# Reading a Nanobody Interface, Edit by Edit

The surface covered by this binder combines a greasy patch, built from aromatic and aliphatic side chains on helices and a nearby loop, with a cluster of acidic residues. An arginine and a proline extend the contact area. It belongs to a bacterial nucleotidyltransferase domain-containing protein, a relative of enzymes that transfer nucleotide groups onto other molecules. The binder is a nanobody, a single antibody domain that makes contact mostly through its loops, called CDRs.

Every structure and outcome below was computed by a model that judges the interface, not measured, and whether any of these designs really binds is unknown.

Target sequence: MDQREAIIIAQQYVDLVNQIYPVKQAFLFGSFAKGNSHLDSDIDIALVLDRSEDIMEKQIAMMKLRRNIDLRIEPHPFIVQDFQSSNPVAHEIMKYGIEIGKVAA

Starting nanobody sequence: QVQLVESGGGLVQPGGSLRLSCAASGFTFRDYTMNWYRQVPGQGLEWVTSITTDGSTYYADSVKGRFTVSRDNPKSTVSLQMNSLKPEDTGVYYCMAFNIFGRSAMHWGQGTQVTVSS

Numbering runs sequentially along each chain as shown, so it differs from the usual antibody schemes.

In the starting model, CDR3 did most of the work. Phe98 and Ile100 lay against the target's Phe29, Glu92 and Ile93, with Phe98 also reaching the target's Val89 and Ile100 its Tyr96. Nearby, Arg103 formed a salt bridge with the target's Asp40, and Ser104 hydrogen-bonded to its Asp42. Ala105 and Met106 met the target's Phe29. In CDR2, Ser50, Thr52 and Tyr58 all touched the target's Pro88. The framework contributed too: Gln43 and Glu46 engaged the target's Arg51, while Trp47 sat against its Asp82 and Asn87.

Each round below edited the parent sequence, meaning the best design so far.

## Round 1: lysine in place of Ser104

This round put lysine in place of Ser104, in CDR3. The modelled interface improved, and the edit was carried forward. Ser104 had hydrogen-bonded to the target's Asp42; Lys104 only grazed that residue in the new model, and the backbone hydrogen bond between Ile100 and the target's Gly30 disappeared. The listed contacts therefore do not account for the gain. A plausible reason is charge: lysine is positive, and Asp42 is negative.

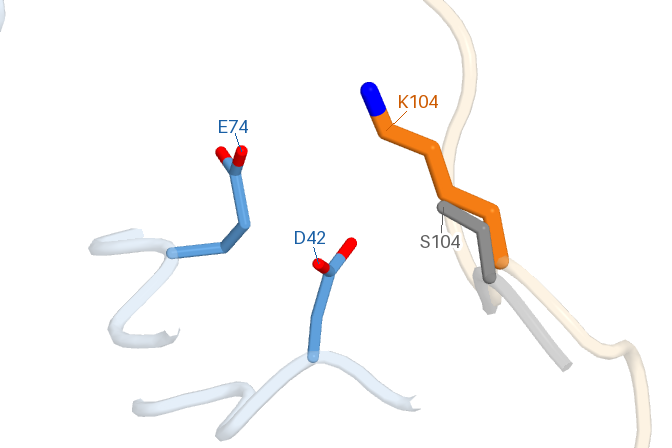
Lysine in place of Ser104, with the old side chain in gray, the new one in orange, and the target's Asp42 and Glu74 in blue. These views use one predicted model apiece and draw its polar contacts as dashes; only those that persist from model to model count as bonds in the text.

## Round 2: proline in place of Ala105, isoleucine in place of Met106

Two neighbouring CDR3 edits came together: proline in place of Ala105 and isoleucine in place of Met106. Predicted binding was stronger, and both joined the parent sequence. Ala105 had touched the target's Phe29; Pro105 kept that contact and added Asp44. Met106 had rested on the target's His76, and Ile106 reached both His76 and Phe29. Phe101 also gained a backbone hydrogen bond to the target's Lys34. Added nonpolar contact with Phe29 may have helped, but the round cannot say which edit mattered more.

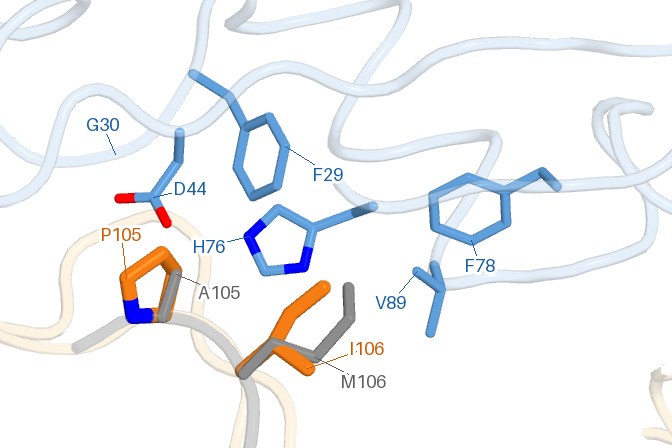
Proline in place of Ala105 and isoleucine in place of Met106, near the target's Phe29, Asp44 and His76.

## Round 3: isoleucine in place of Thr33, valine in place of Thr52

Here isoleucine went in place of Thr33, in CDR1, and valine in place of Thr52, in CDR2. The predicted effect was neutral, so the parent sequence stayed as it was. Thr33 had made no steady contact with the target, whereas Ile33 touched its Pro88. Thr52 already met Pro88, and Val52 still did. With several CDR2 residues already on that proline, another nonpolar contact there perhaps added little.

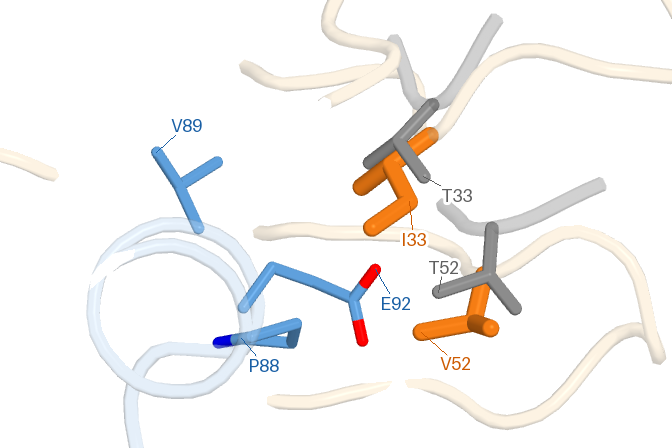
Isoleucine in place of Thr33 and valine in place of Thr52, beside the target's Pro88, Val89 and Glu92.

## Round 4: arginine in place of Ile100, asparagine in place of Arg103

This round paired arginine in place of Ile100 with asparagine in place of Arg103, both in CDR3. The modelled interface deteriorated, and neither edit was kept. Ile100 had lain against the target's Phe29, Glu92, Ile93 and Tyr96. Arg100 formed a salt bridge with Glu92 and held on to Tyr96, but lost Phe29 and Ile93. At the other position, the salt bridge from Arg103 to the target's Asp40 gave way to contact and a hydrogen bond between Asn103 and the target's His38. Phe98 gained contact with Phe29, without rescuing the prediction. Either loss, of nonpolar contact or of a charge pair, could be to blame.

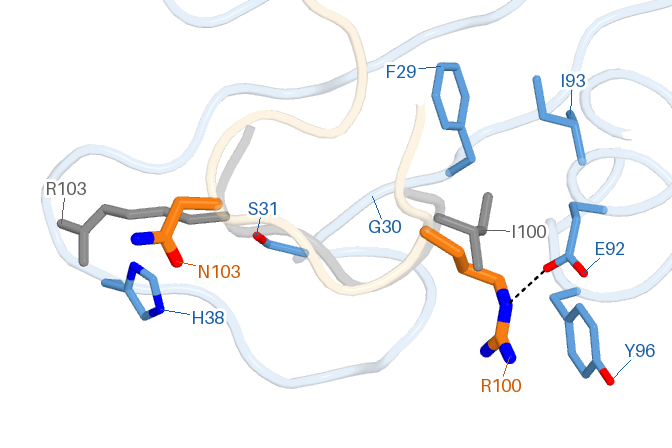
Arginine in place of Ile100 and asparagine in place of Arg103, among the target's Phe29, His38, Glu92, Ile93 and Tyr96.

## Round 5: isoleucine in place of Gly102

A single CDR3 edit put isoleucine in place of Gly102. Predicted binding was far weaker, and the parent sequence was unchanged. Both the old and new residues made only slight contact with the target's Lys34. Arg103 gained contact with the target's Asp40, including a hydrogen bond to its backbone, while the salt bridge between Glu46 and the target's Arg51 was lost. Those changes hardly explain so large a drop. The likeliest culprit is size, since glycine has no side chain and isoleucine a bulky one.

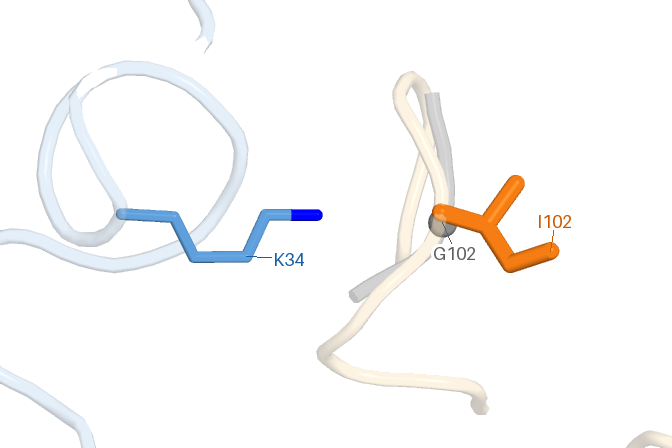
Isoleucine in place of Gly102, near the target's Lys34.

## Round 6: phenylalanine in place of Ser50

In CDR2, phenylalanine took the place of Ser50. The modelled interface deteriorated severely, and the edit was dropped. Ser50 had touched the target's Pro88; for Phe50 the model could not settle on a reliable placement, so there are no new contacts to interpret. Phenylalanine is far larger than serine, and the space beside Pro88 may not accommodate it.

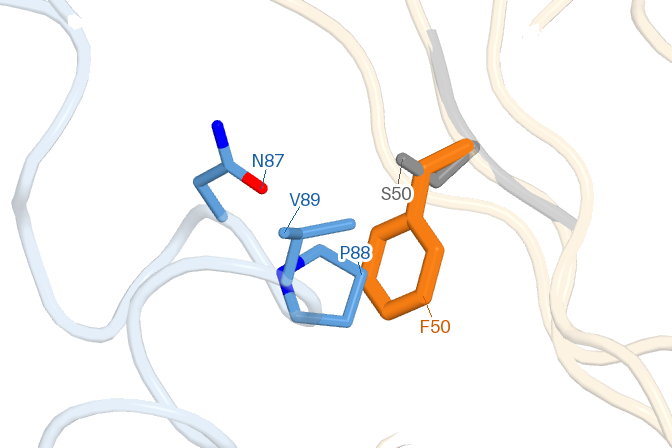
Phenylalanine in place of Ser50, laid onto the parent's pose, near the target's Asn87, Pro88 and Val89.

## Round 7: aspartate in place of Ser50, proline in place of Phe98

This round combined aspartate in place of Ser50, in CDR2, with proline in place of Phe98, in CDR3. The predicted effect was strongly negative, and the parent sequence stood. Ser50 had met the target's Pro88, and Phe98 had covered its Val89, Glu92 and Ile93. Neither replacement was placed reliably. Losing the large aromatic ring at position 98 is one possible cause, though the new negative charge at position 50 could have contributed.

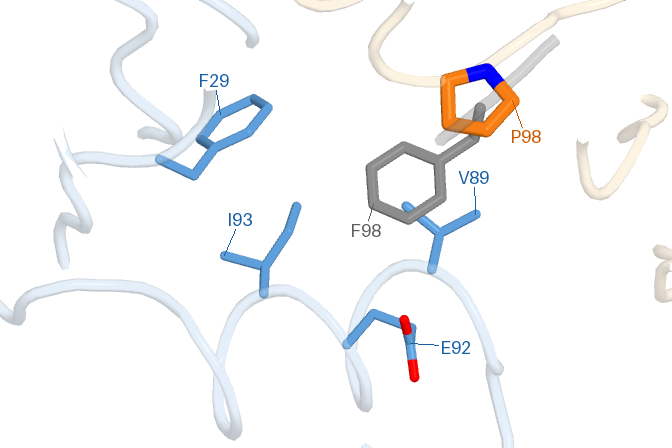
Proline in place of Phe98, laid onto the parent's pose, near the target's Phe29, Val89, Glu92 and Ile93.

## Round 8: leucine in place of Phe98

Leucine in place of Phe98 was the only edit this time. Predicted binding was far weaker, and phenylalanine remained. The binder shifted in the model: Leu98 no longer met the target's Val89, Glu92 and Ile93 and merely brushed its Gln11, while Thr52 lost the target's Pro88. Leucine is nonpolar too, but smaller and not aromatic, which suggests that greasiness alone does not satisfy this position.

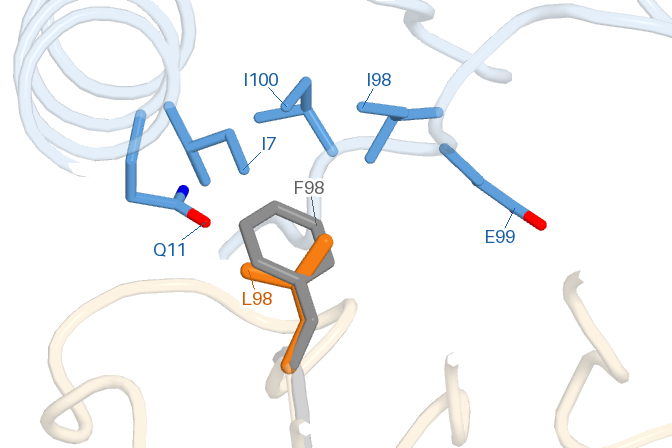
Leucine in place of Phe98, with the old binder laid onto the new pose, near the target's Ile7, Gln11, Ile98, Glu99 and Ile100.

## Round 9: glycine in place of Phe101

Next, glycine went in place of Phe101, in CDR3. The modelled interface held level, and the parent sequence kept its phenylalanine. Phe101 had made a backbone hydrogen bond to the target's Lys34 and lain against Lys34 and Tyr96. Gly101 had only faint contact with Lys34 and Asn36. Removing a whole aromatic side chain cost nothing in the prediction, so those contacts were probably worth little. A residue can touch the target without contributing much.

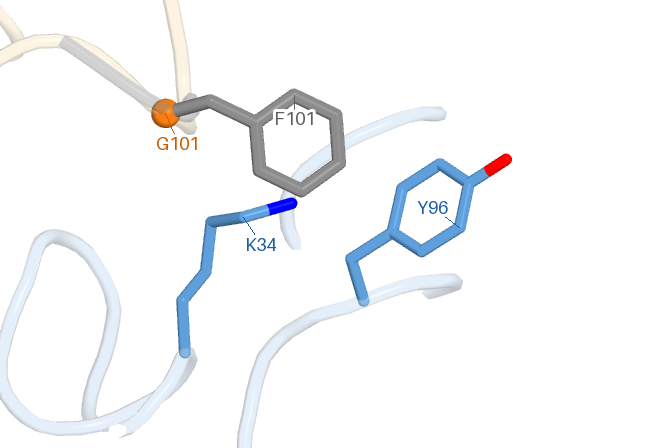
Glycine in place of Phe101, near the target's Lys34 and Tyr96.

## Round 10: serine in place of Thr52, glutamate in place of Phe98

Serine in place of Thr52, in CDR2, was joined by glutamate in place of Phe98, in CDR3. Predicted binding fell sharply, and both edits were discarded. Thr52 had touched the target's Pro88, and Phe98 its Val89, Glu92 and Ile93; the model found no dependable position for either new side chain. Glutamate would bring a negative charge to a nonpolar area that also holds the target's own Glu92, a plausible source of trouble. The serine edit was not tested separately.

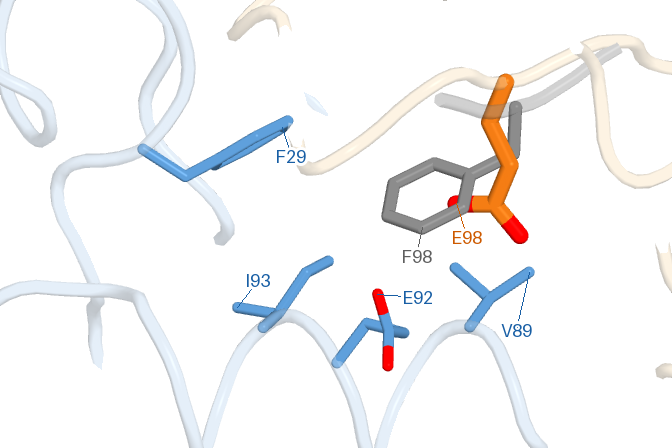
Glutamate in place of Phe98, laid onto the parent's pose, near the target's Phe29, Val89, Glu92 and Ile93.

## Round 11: glycine in place of Phe101, histidine in place of Lys104

Glycine in place of Phe101 returned, now with histidine in place of Lys104. The predicted effect was close to nil, and the parent sequence did not change. Gly101 again made only marginal contact with the target's Lys34. Lys104 had formed a salt bridge with the target's Asp42 in the parent model, and His104 replaced it with a hydrogen bond. Ile100 regained its backbone hydrogen bond with the target's Gly30 but lost Tyr96. Histidine is polar and still engaged Asp42, which may be why the swap was tolerated.

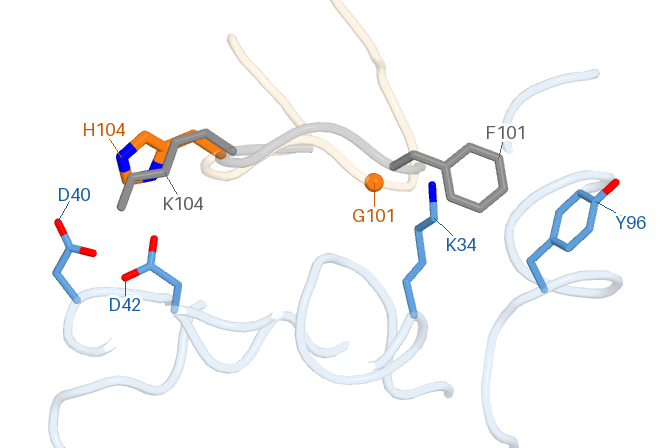
Glycine in place of Phe101 and histidine in place of Lys104, near the target's Lys34, Asp40, Asp42 and Tyr96.

## Round 12: glutamate in place of Tyr58, proline in place of Gly102

Glutamate in place of Tyr58, in CDR2, came with proline in place of Gly102, in CDR3. The modelled interface was far worse, and neither edit advanced. Glu58 still touched the target's Pro88, as Tyr58 had. Pro102 skimmed the target's Ser31 where Gly102 had skimmed Lys34. Phe98 gained the target's Phe29 and Arg103 its Asp40, but Glu46 lost its salt bridge with Arg51, and Phe101 lost both its backbone hydrogen bond to Lys34 and its contact with Tyr96. Proline's bulk at position 102 may be the problem, as with isoleucine there, but the edit to glutamate clouds the reading.

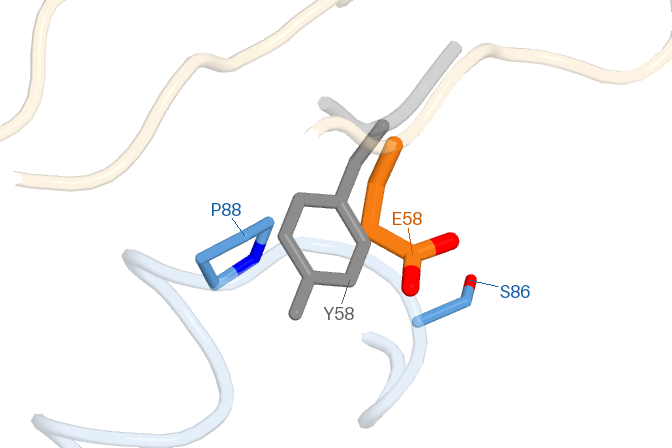
Glutamate in place of Tyr58, near the target's Ser86 and Pro88.

## Round 13: alanine in place of Gly102

Alanine in place of Gly102 was a minimal change: one methyl group added in CDR3. Predicted binding was about the same, so glycine stayed. Gly102 had made slight contact with the target's Lys34, and Ala102 made equally slight contact with its Ser31. A side chain this small apparently fits, unlike isoleucine.

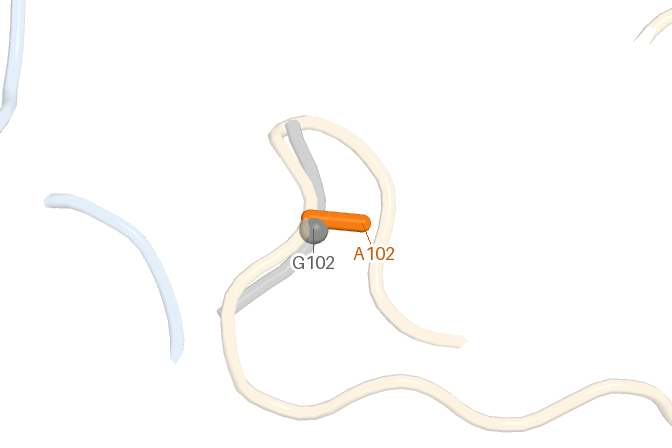
Alanine in place of Gly102, with no target residue close enough to be drawn.

## Round 14: phenylalanine in place of Ile100, glycine in place of Phe101

Phenylalanine in place of Ile100 was paired with glycine in place of Phe101, moving the aromatic ring one step along CDR3. The modelled interface improved, and both edits entered the parent sequence. Phe100 kept all of Ile100's contacts, with the target's Phe29, Glu92, Ile93 and Tyr96, and added Gly97 and a backbone hydrogen bond with Gly30. Gly101 made only passing contact. Elsewhere, Phe98 gained the target's Phe29, Gly102 a backbone hydrogen bond with its Ser31, and Lys104 closer contact with its Asp42. Since glycine at 101 alone had changed nothing, the gain points to the larger, aromatic Phe100, or to the pair acting together.

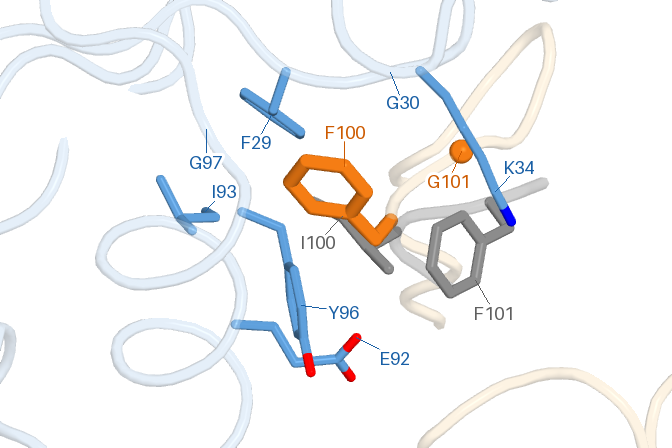
Phenylalanine in place of Ile100 and glycine in place of Phe101, among the target's Phe29, Gly30, Lys34, Glu92, Ile93, Tyr96 and Gly97.

## Round 15: serine in place of Tyr58, serine in place of Gly102

Two serines were introduced, one in place of Tyr58 in CDR2 and one in place of Gly102 in CDR3. The prediction barely moved, and the parent sequence was retained. Ser58 still touched the target's Pro88, and Ser102 kept the backbone hydrogen bond with its Ser31, although Lys104 lost some contact with Asp42. The full tyrosine ring seems unnecessary at 58, and serine is small enough to pass at 102.

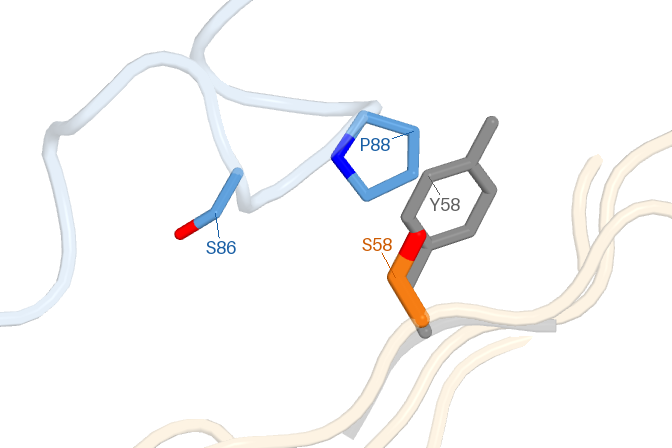
Serine in place of Tyr58, near the target's Ser86 and Pro88.

## Round 16: alanine in place of Ser50

Alanine in place of Ser50 was the sole CDR2 edit. Predicted binding was essentially unchanged, and serine stayed. Ala50 met the target's Pro88 just as Ser50 had. Serine's hydroxyl group therefore seems dispensable, while a small side chain suits the spot.

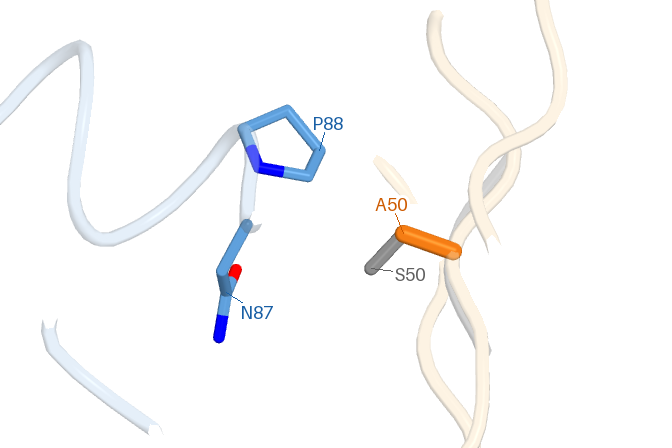
Alanine in place of Ser50, near the target's Asn87 and Pro88.

## Round 17: tyrosine in place of Gly101, glutamine in place of Ile106

Tyrosine in place of Gly101 was combined with glutamine in place of Ile106, both in CDR3. The modelled interface deteriorated, and the parent sequence stood. Tyr101 gained contact with the target's Lys34 and a backbone hydrogen bond to it. Gln106 hydrogen-bonded to the target's His76 but gave up Phe29, which Ile106 had touched. Further losses were Met96 with Val89, Phe98 with Glu92, and the backbone hydrogen bond between Gly102 and Ser31. Polar glutamine may suit the Phe29 side poorly, but the two edits cannot be separated.

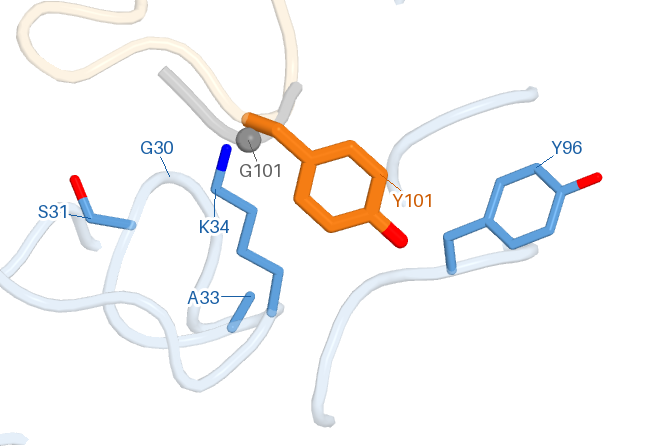
Tyrosine in place of Gly101, near the target's Gly30, Ser31, Ala33, Lys34 and Tyr96.

## The overall best design

The best design was the parent sequence from round 14. It differs from the start by Phe100, Gly101, Lys104, Pro105 and Ile106, and its predicted binding was far stronger than the starting design's.

Final nanobody sequence: QVQLVESGGGLVQPGGSLRLSCAASGFTFRDYTMNWYRQVPGQGLEWVTSITTDGSTYYADSVKGRFTVSRDNPKSTVSLQMNSLKPEDTGVYYCMAFNFGGRKPIHWGQGTQVTVSS

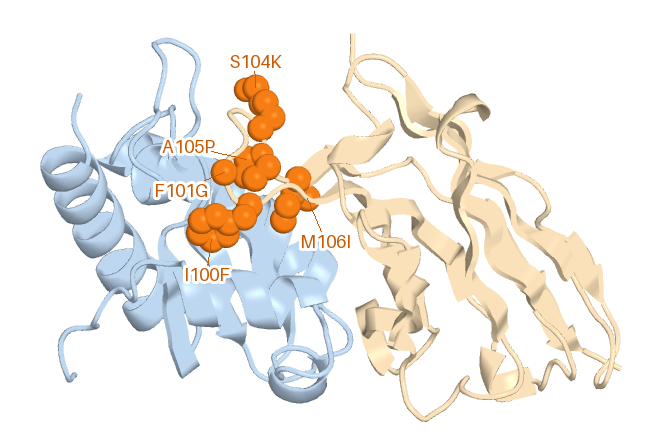
The whole final complex, with the target in pale blue, the binder in pale orange, and the side chains that differ from the start as orange spheres.

## What this target wants from a binder

The predictions favor an aromatic anchor for the greasy patch formed by the target's Phe29, Val89, Ile93 and Tyr96. Phe98 is the clearest case: leucine alone was far worse, and proline and glutamate fared as badly, though each came with a second edit. At position 100, phenylalanine looks better than isoleucine, provided glycine follows it; arginine there did poorly, but alongside the loss of Arg103.

Near the target's acidic residues, the predictions favor positive or polar side chains. Lysine at 104 improved on serine, and histidine held level when paired with Gly101. Arg103 is worth keeping for its salt bridge with Asp40, although its replacement was never tested alone. Pro105 and Ile106 helped as a pair, and nonpolar contact with Phe29 is the likely theme.

Some positions mainly need to stay small. Position 102 accepted alanine, and serine in a paired edit, but not isoleucine; proline is suspect. Position 50, beside the target's Pro88, accepted alanine but not phenylalanine, and aspartate is doubtful. Position 58 tolerated serine, so its tyrosine is not essential. Position 101 can be glycine, despite the contacts a larger residue makes there.

The framework residues Gln43, Glu46 and Trp47 contact the target's Arg51, Asp82 and Asn87 in the final model, but they were never varied, so their importance remains open. The broader lesson is to judge a side chain by whether its size, charge and aromaticity suit its surroundings, not by how many contacts it appears to make.